Designing a minibinder against FliW

The target is the flagellar assembly factor FliW from Actinomycetota. Its site is a largely hydrophobic surface of strands and loops, including L30, F36, L38, A48, V50 and L96, bordered by acidic D32, D44, D91 and E94.

Target sequence: MSVPDEPRVLRFRDGIPGFPTALRFVLSDLTDDGTFQLLTNVEDPSLALVVASPWLFFPDYTPELPVGDQVVLGIDRPEEAVLFCTVIADDETEALHLNLRAPFVLNARTLAARQVVLEDTGLPLRATVTAGG

Starting binder, 86 residues: NKNKLKYLKRKLMRLIKSAERIMRAMEEEEDEEDEESLKEILEDIKEELKDILEEIKQEDDENPNFKRMLKNIVFVGLYVITRRLQ

Predicted structure:
């Protein structure tokens, strides 16, 4: 997922889990091709998360957003939703993982966003990104 | 402390950008000797990333989420370089 050079501020009405007062974030590219991005708090840049589009690594990923989250985000049509997942490194294995169970969901029209825990318990919290991929 | 971690973040971002420039140059290079020289530079950057990882680990845990974010950035860099080398 690639964004323009001008920052667009994503609005998390209730913050994100663990940081309920962090309401405003921007996305920026971490790698040139936009595969990995940083989601950075506007007021405290030390609060940032590495994120990635899940379909770059898991093309069969089929999340279903709960209706309640769609209503809160004001998502009327599926093409209005942009999803990205946290990237977590495992120090011991040195592998990267994506949290496919709790994506960030962004309304691209309004920039409203939230981290949504999906109802499908078969989706992994730590899906391994393989180097050979 | 937080100022050291900010410095390490800037250094990390510069190293990742440098690695990407080298990888782009490798895509354009057809000479085997020149491509091998570029691979050696990537290996050096990989080792610098590992050195920064150790520096992050030595910082106290006063800023644990910041340290974790920096560690994740290091491993993104290592992932991208390793994939290009193999």
């Amino acid at each position: 997922m690639s964004v323009p050079d001008e920052p667009r501020v994503l609005r998390f009405r209730d913050g994100i889990p663990g940081f309920p007062t962090a309401l405003r974030f921007v996305l920026s590219d971490l790698t040139d091709d936009g595969t990995f991005q940083l989601l950075t708090n506007v007021e405290d840049p030390s609060l940032a998360l590495v994120v990635a589009s899940p379909w770059l690594f898991f093309p069969d990923y089929t999340p279903e957003l709960p209706v309640g989250d769609q209503v809160v985000l004001g998502i009327d049509r599926p093409e209005e939703a942009v999803l990205f997942c946290t990237v977590i490194a495992d120090d011991e294995t040195e592998a990267l993982h994506l949290n496919l169970r709790a994506p960030f969901v962004l309304n691209a029209r309004t920039l409203a966003a939230r981290q949504v825990v999906l109802e499908d318990t078969g989706l992994p919290l730590r899906a391994t990104v393989t180097a050979g991929g | 402390n937080k100022n050291k971690l900010k410095y390490l973040k800037r250094k990390l971002m510069r190293l990742i950008k440098s690695a990407e420039r080298i990888m782009r140059a490798m895509e354009e290079e057809e000479d085997e000797e020149d491509e091998e020289s570029l691979k050696e530079i990537l290996e050096d950057i990989k080792e610098e990333l590992k050195d920064i990882l150790e520096e992050i680990k030595q910082e106290d845990d006063e800023n644990p989420n910041f340290k974790r974010m920096l560690k994740n950035i290091v491993f993104v860099g290592l992932y991208v370089i390793t994939r290009r080398l193999q």

The binder meets the site with helices 1 and 3. All structures and binding effects here are computed, not measured. Substitutions are always in the binder, and the baseline is the best design so far, initially this one.

1. Under F75→T/V76→I, predicted affinity drops sharply. In helix 3, T75 still touches target A89 and E94, while I76 keeps target L30, F36 and L96 and adds V50. Contacts alone don't explain the drop, though losing an aromatic ring or crowding position 76 could.

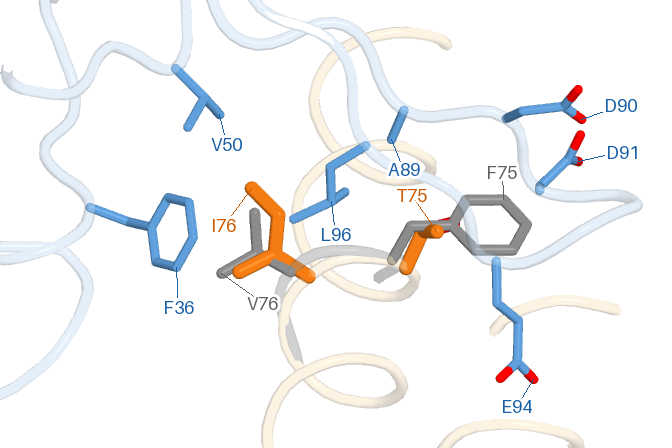
V76→I and F75→T near target F36, V50, A89 and E94, with old side chains gray, new ones orange and target residues blue. These views use one predicted model apiece and draw its polar contacts as dashes; the text counts only contacts that most of the models share.

2. Set against the baseline, F66→H/V76→Q/Y79→R/V80→T is far inferior in predicted binding. No reliable bound arrangement emerges. V76 and Y79 had covered target F36 and L96, so polar replacements plausibly suit that greasy patch poorly.

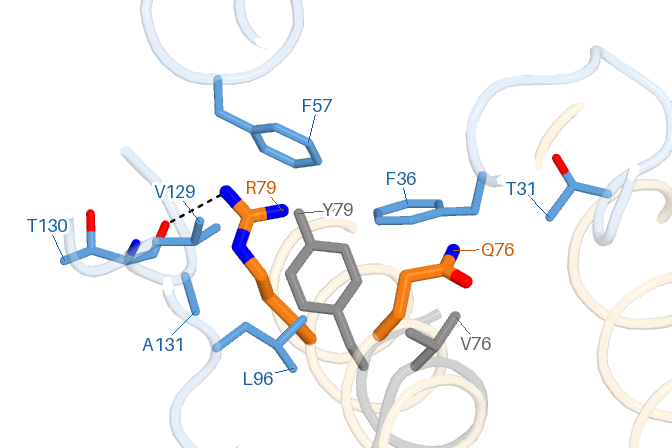
Y79→R and V76→Q near target F36, L96 and V129.

3. In the model, K17→R/E20→H/K71→Y/V80→L appears to compromise binding. H20 in helix 1 preserves the contacts with target T31 and D32, R17 makes no lasting contact, and L80 leans on target T31. Y71 gives up the salt bridge to target D91, a possible cost that this mutant cannot isolate.

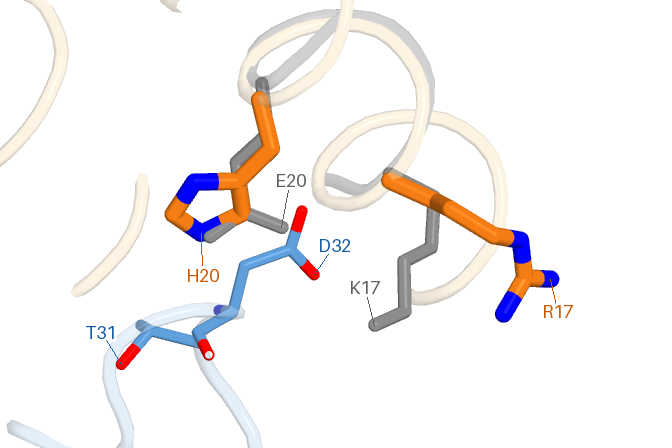
E20→H and K17→R beside target T31 and D32.

4. K17→L/M69→L/V76→A/Y79→L is predicted to perform far worse than the baseline. L69 adds target L49, but A76 loses target L30 and L96, and L79 loses target V129 and A131. The smaller side chains probably leave the hydrophobic patch underfilled.

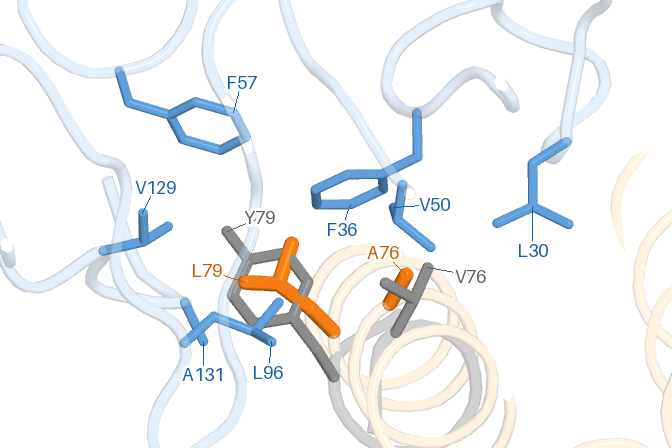
Y79→L and V76→A near target L30, F36, L96 and V129.

5. V76→S/Y79→R may well bind much less tightly than the baseline, by prediction. S76 retains only target F36. R79 still lies against target F36 and L96 and hydrogen-bonds to the T130 backbone, but that apparently cannot replace the lost nonpolar contact.

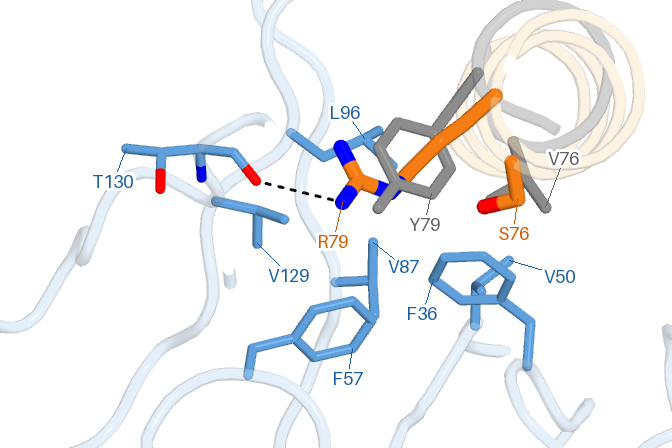
Y79→R and V76→S near target F36, L96 and T130.

6. Under N65→A/M69→F/I73→V/G77→M, predicted affinity hardly moves. M69 touched only target A48, whereas F69 also reaches L38, L49 and V50. M77 finds target L30, but V73 loses target L38 and binder M13 loses target L30. Gains and losses may cancel.

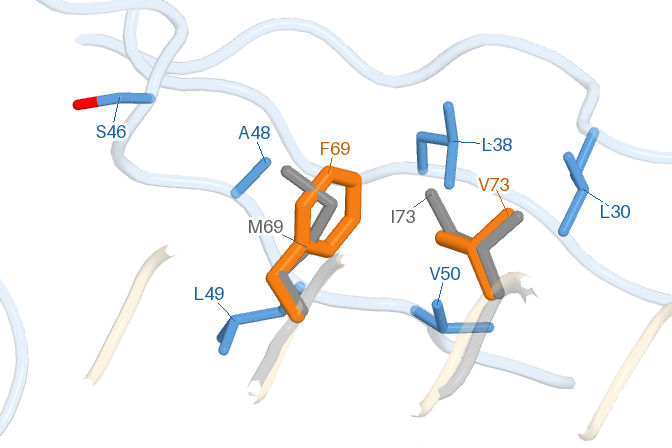
M69→F and I73→V near target L30, L38, A48 and V50.

7. E20→M/K71→I is about indistinguishable from the baseline in predicted binding. M20 stays against target T31 and D32, shedding both a backbone hydrogen bond and an acid-to-acid repulsion. I71 cannot form a salt bridge with target D91, but binder R68 takes over, perhaps compensating.

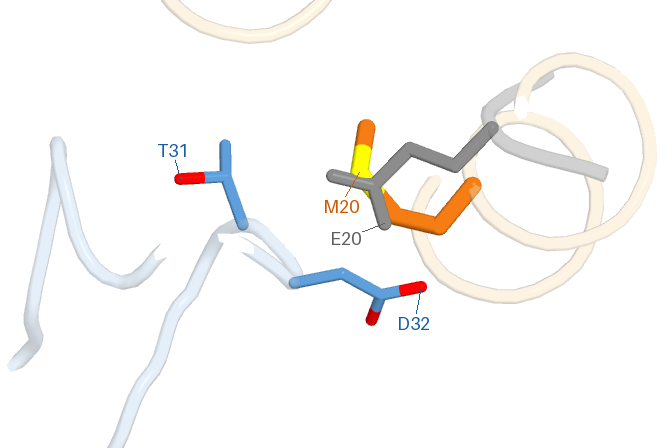
E20→M beside target T31 and D32.

8. Computationally, K2→E/I16→S/F66→T/V76→H appears to compromise binding severely. The binder cannot be placed with any certainty. E2 would put an acid where lysine paired with target D44, and H76 a polar ring where valine met target L30, F36 and L96. Either could contribute.

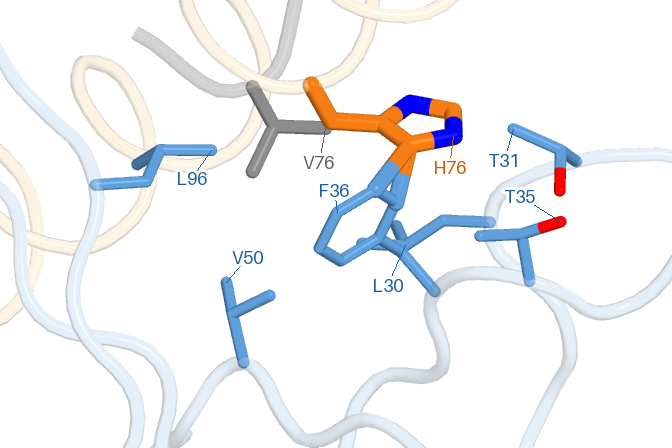
V76→H near target L30, F36 and L96.

9. N65→I/I73→V is predicted to perform on a par with the baseline. I65 makes firmer contact with target F19, while V73 keeps target L30 and loses L38. Binder K2 lets go of target D44 and S46, as in mutants 6 and 7, so those links look dispensable.

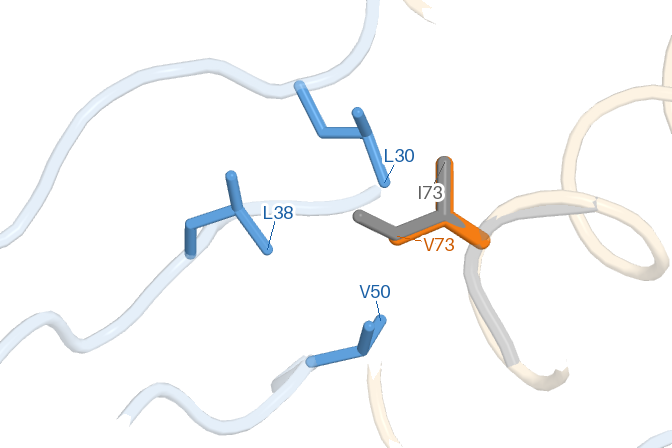
I73→V near target L30, L38 and V50.

10. E20→Y/R83→F may well bind as tightly as the baseline, going by the model. Y20 extends past target T31 and D32 to hydrogen-bond with D33, and F83 rests against target A131 and G132. These extra contacts at the rim bring no evident gain.

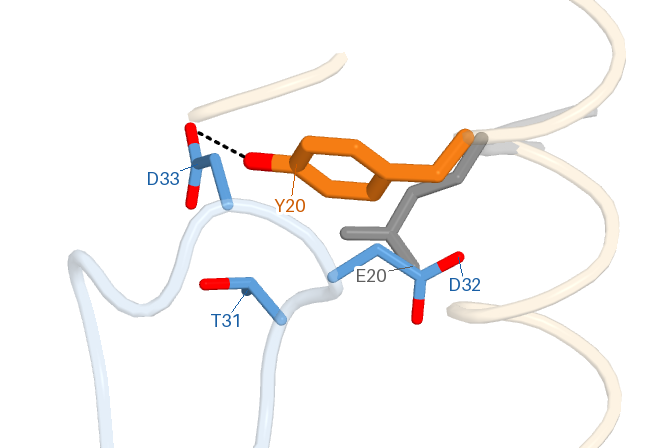
E20→Y beside target T31, D32 and D33.

11. Under K6→F/E20→M/R68→Q/F75→Y, predicted affinity rises. F6 in helix 1 settles against target P45 and S46, where lysine made no lasting contact. Q68 hydrogen-bonds to the target A89 backbone, and M20 removes the like charge beside target D32. Y75 keeps a ring against target A89 and E94 and adds a hydrogen bond to D91, which suits this partly polar edge. No one substitution can claim the credit, and all four enter the baseline.

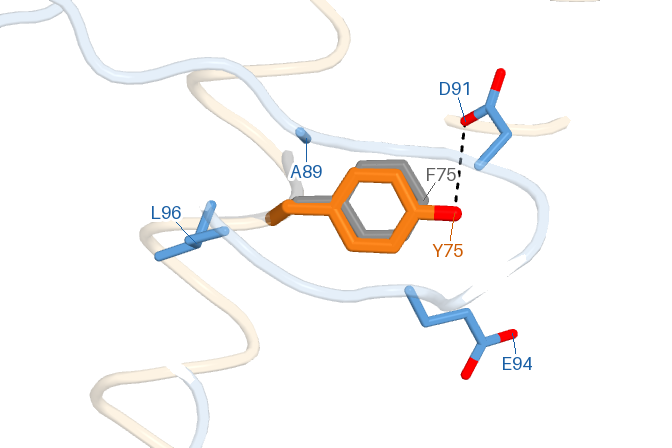
F75→Y near target A89, D91 and E94.

12. Set against this new baseline, I41→E/M69→F is superior in predicted binding. F69 again spreads across target L38, A48, L49 and V50, this time with I73 intact, and binder M13 gains target L38. Position 41 in helix 2 stays off the target. Fuller hydrophobic packing is the likelier explanation, though an indirect effect of E41 remains possible. Both are carried forward.

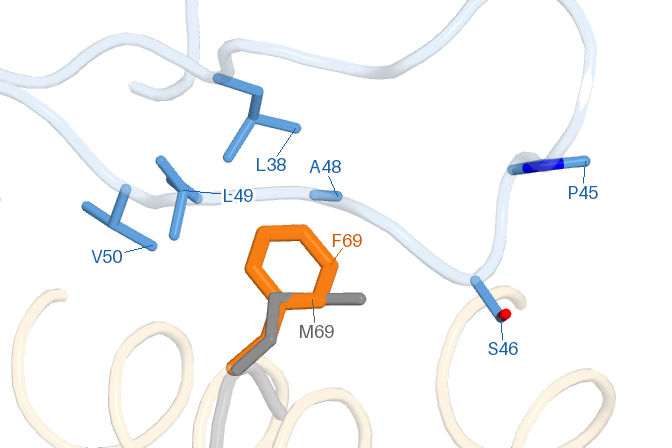
M69→F near target L38, A48, L49 and V50.

13. In the prediction, R14→N/E54→K appears to be neutral. Neither position, in helices 1 and 2 respectively, engages the target before or after, which fits the outcome.

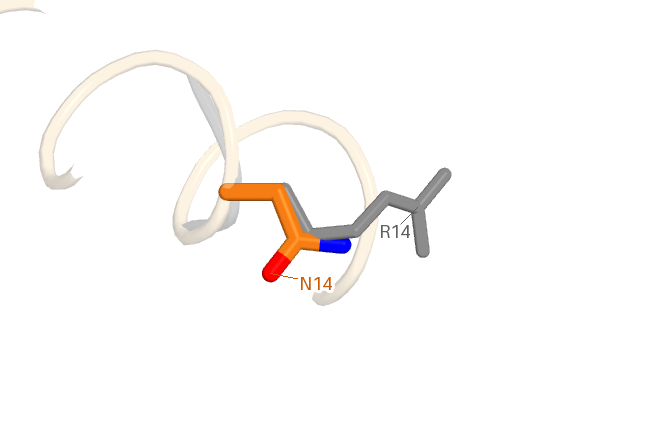
R14→N, with no target residue close enough to draw.

14. E62→S/N72→D is expected to perform on a par with the baseline. Loop position 62 stays clear of the target. D72 keeps asparagine's contacts with target V50 and I88 and its hydrogen bond to the A89 backbone, losing the one to V87. Similar shape may be enough here.

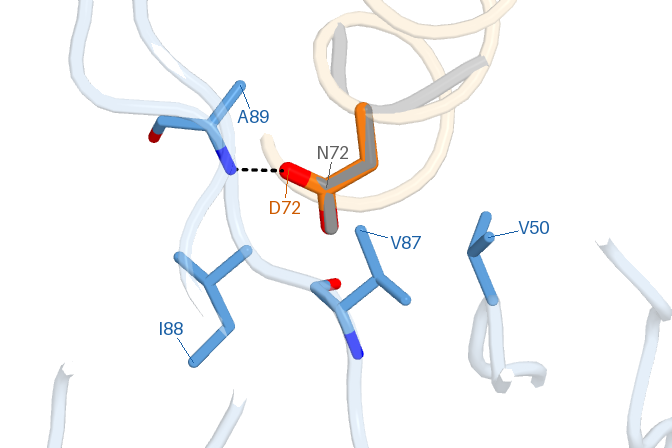
N72→D near target V50, V87, I88 and A89.

15. F6→H/Y75→H/V76→L/T82→H may well bind less tightly than the baseline, as computed. H6 leaves target P45 and S46, H75 loses the hydrogen bond to target D91, and H82 only grazes the target. L76 loses target L96 despite being larger, suggesting that shape matters as well as hydrophobicity.

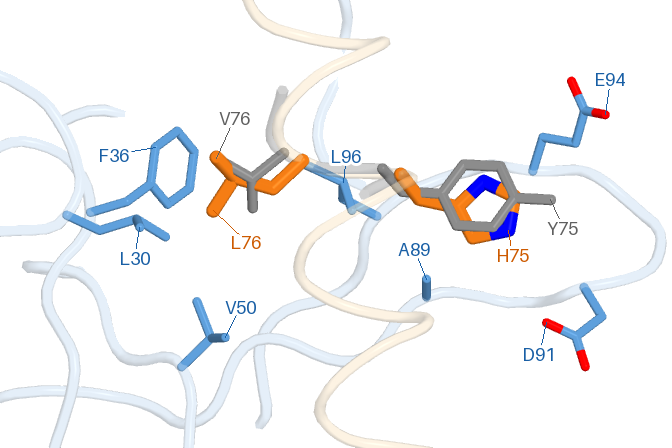
V76→L and Y75→H near target L30, F36, D91 and L96.

16. Under K57→E/F69→I/N72→K/Y79→L, predicted affinity falls steeply. Binder K57 in helix 2 had been pairing with target D91, and the charge reversal ends that. I69 loses target L38 and V50, K72 loses target I88 and the A89 backbone bond, and L79 loses target F57 and L96. The damage is probably shared.

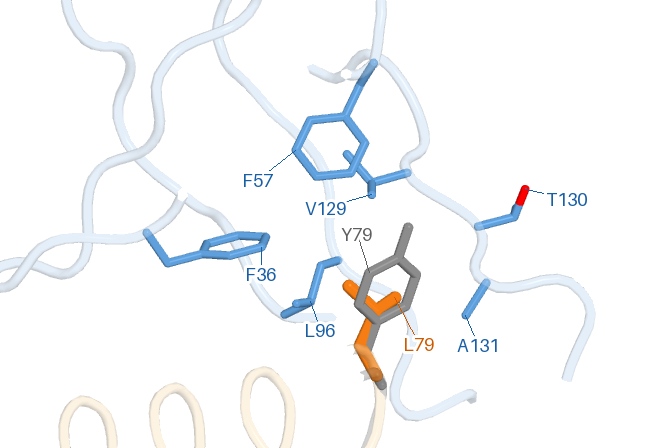
Y79→L near target F36, F57, L96 and V129.

The best design overall is mutant 12, which carries K6→F/E20→M/I41→E/R68→Q/M69→F/F75→Y and is predicted to bind better than the start, with a confidently modelled interface.

Final sequence: NKNKLFYLKRKLMRLIKSAMRIMRAMEEEEDEEDEESLKEELEDIKEELKDILEEIKQEDDENPNFKQFLKNIVYVGLYVITRRLQ

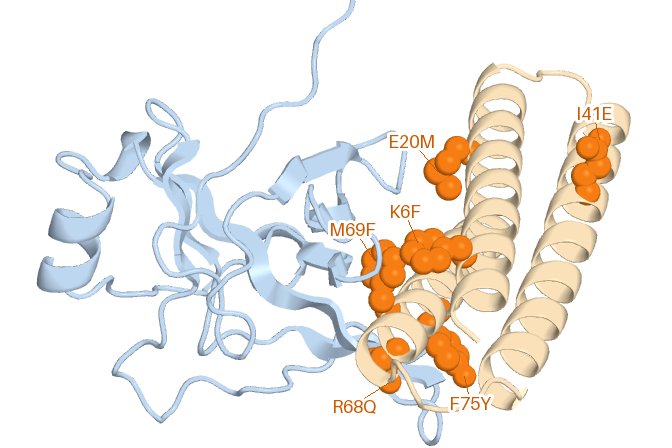
The final complex, with the target pale blue, the binder pale orange and side chains that differ from the start as orange spheres.

For this target, the predictions favor a closely fitted hydrophobic face on helix 3: phenylalanine at 69 over target L38, A48 and V50, an aliphatic residue at 73 against target L30, valine at 76 and tyrosine at 79 over target F36 and L96. Every mutant that changes 76 or 79 fares worse, although neither is ever changed alone.

Around that core, they favor tyrosine at 75 and lysines at 57 and 71 near target D91, with glutamine at 68 and asparagine or aspartate at 72 bonding to the target A89 backbone. On helix 1, the preferred design has F6 against target P45, M13 against target L30 and L38, and R24 paired with target D32, while position 20 tolerates several side chains. The predictions argue against shrinking or adding polarity to the core, enlarging 76, and giving up the polar links to target D91 without a replacement.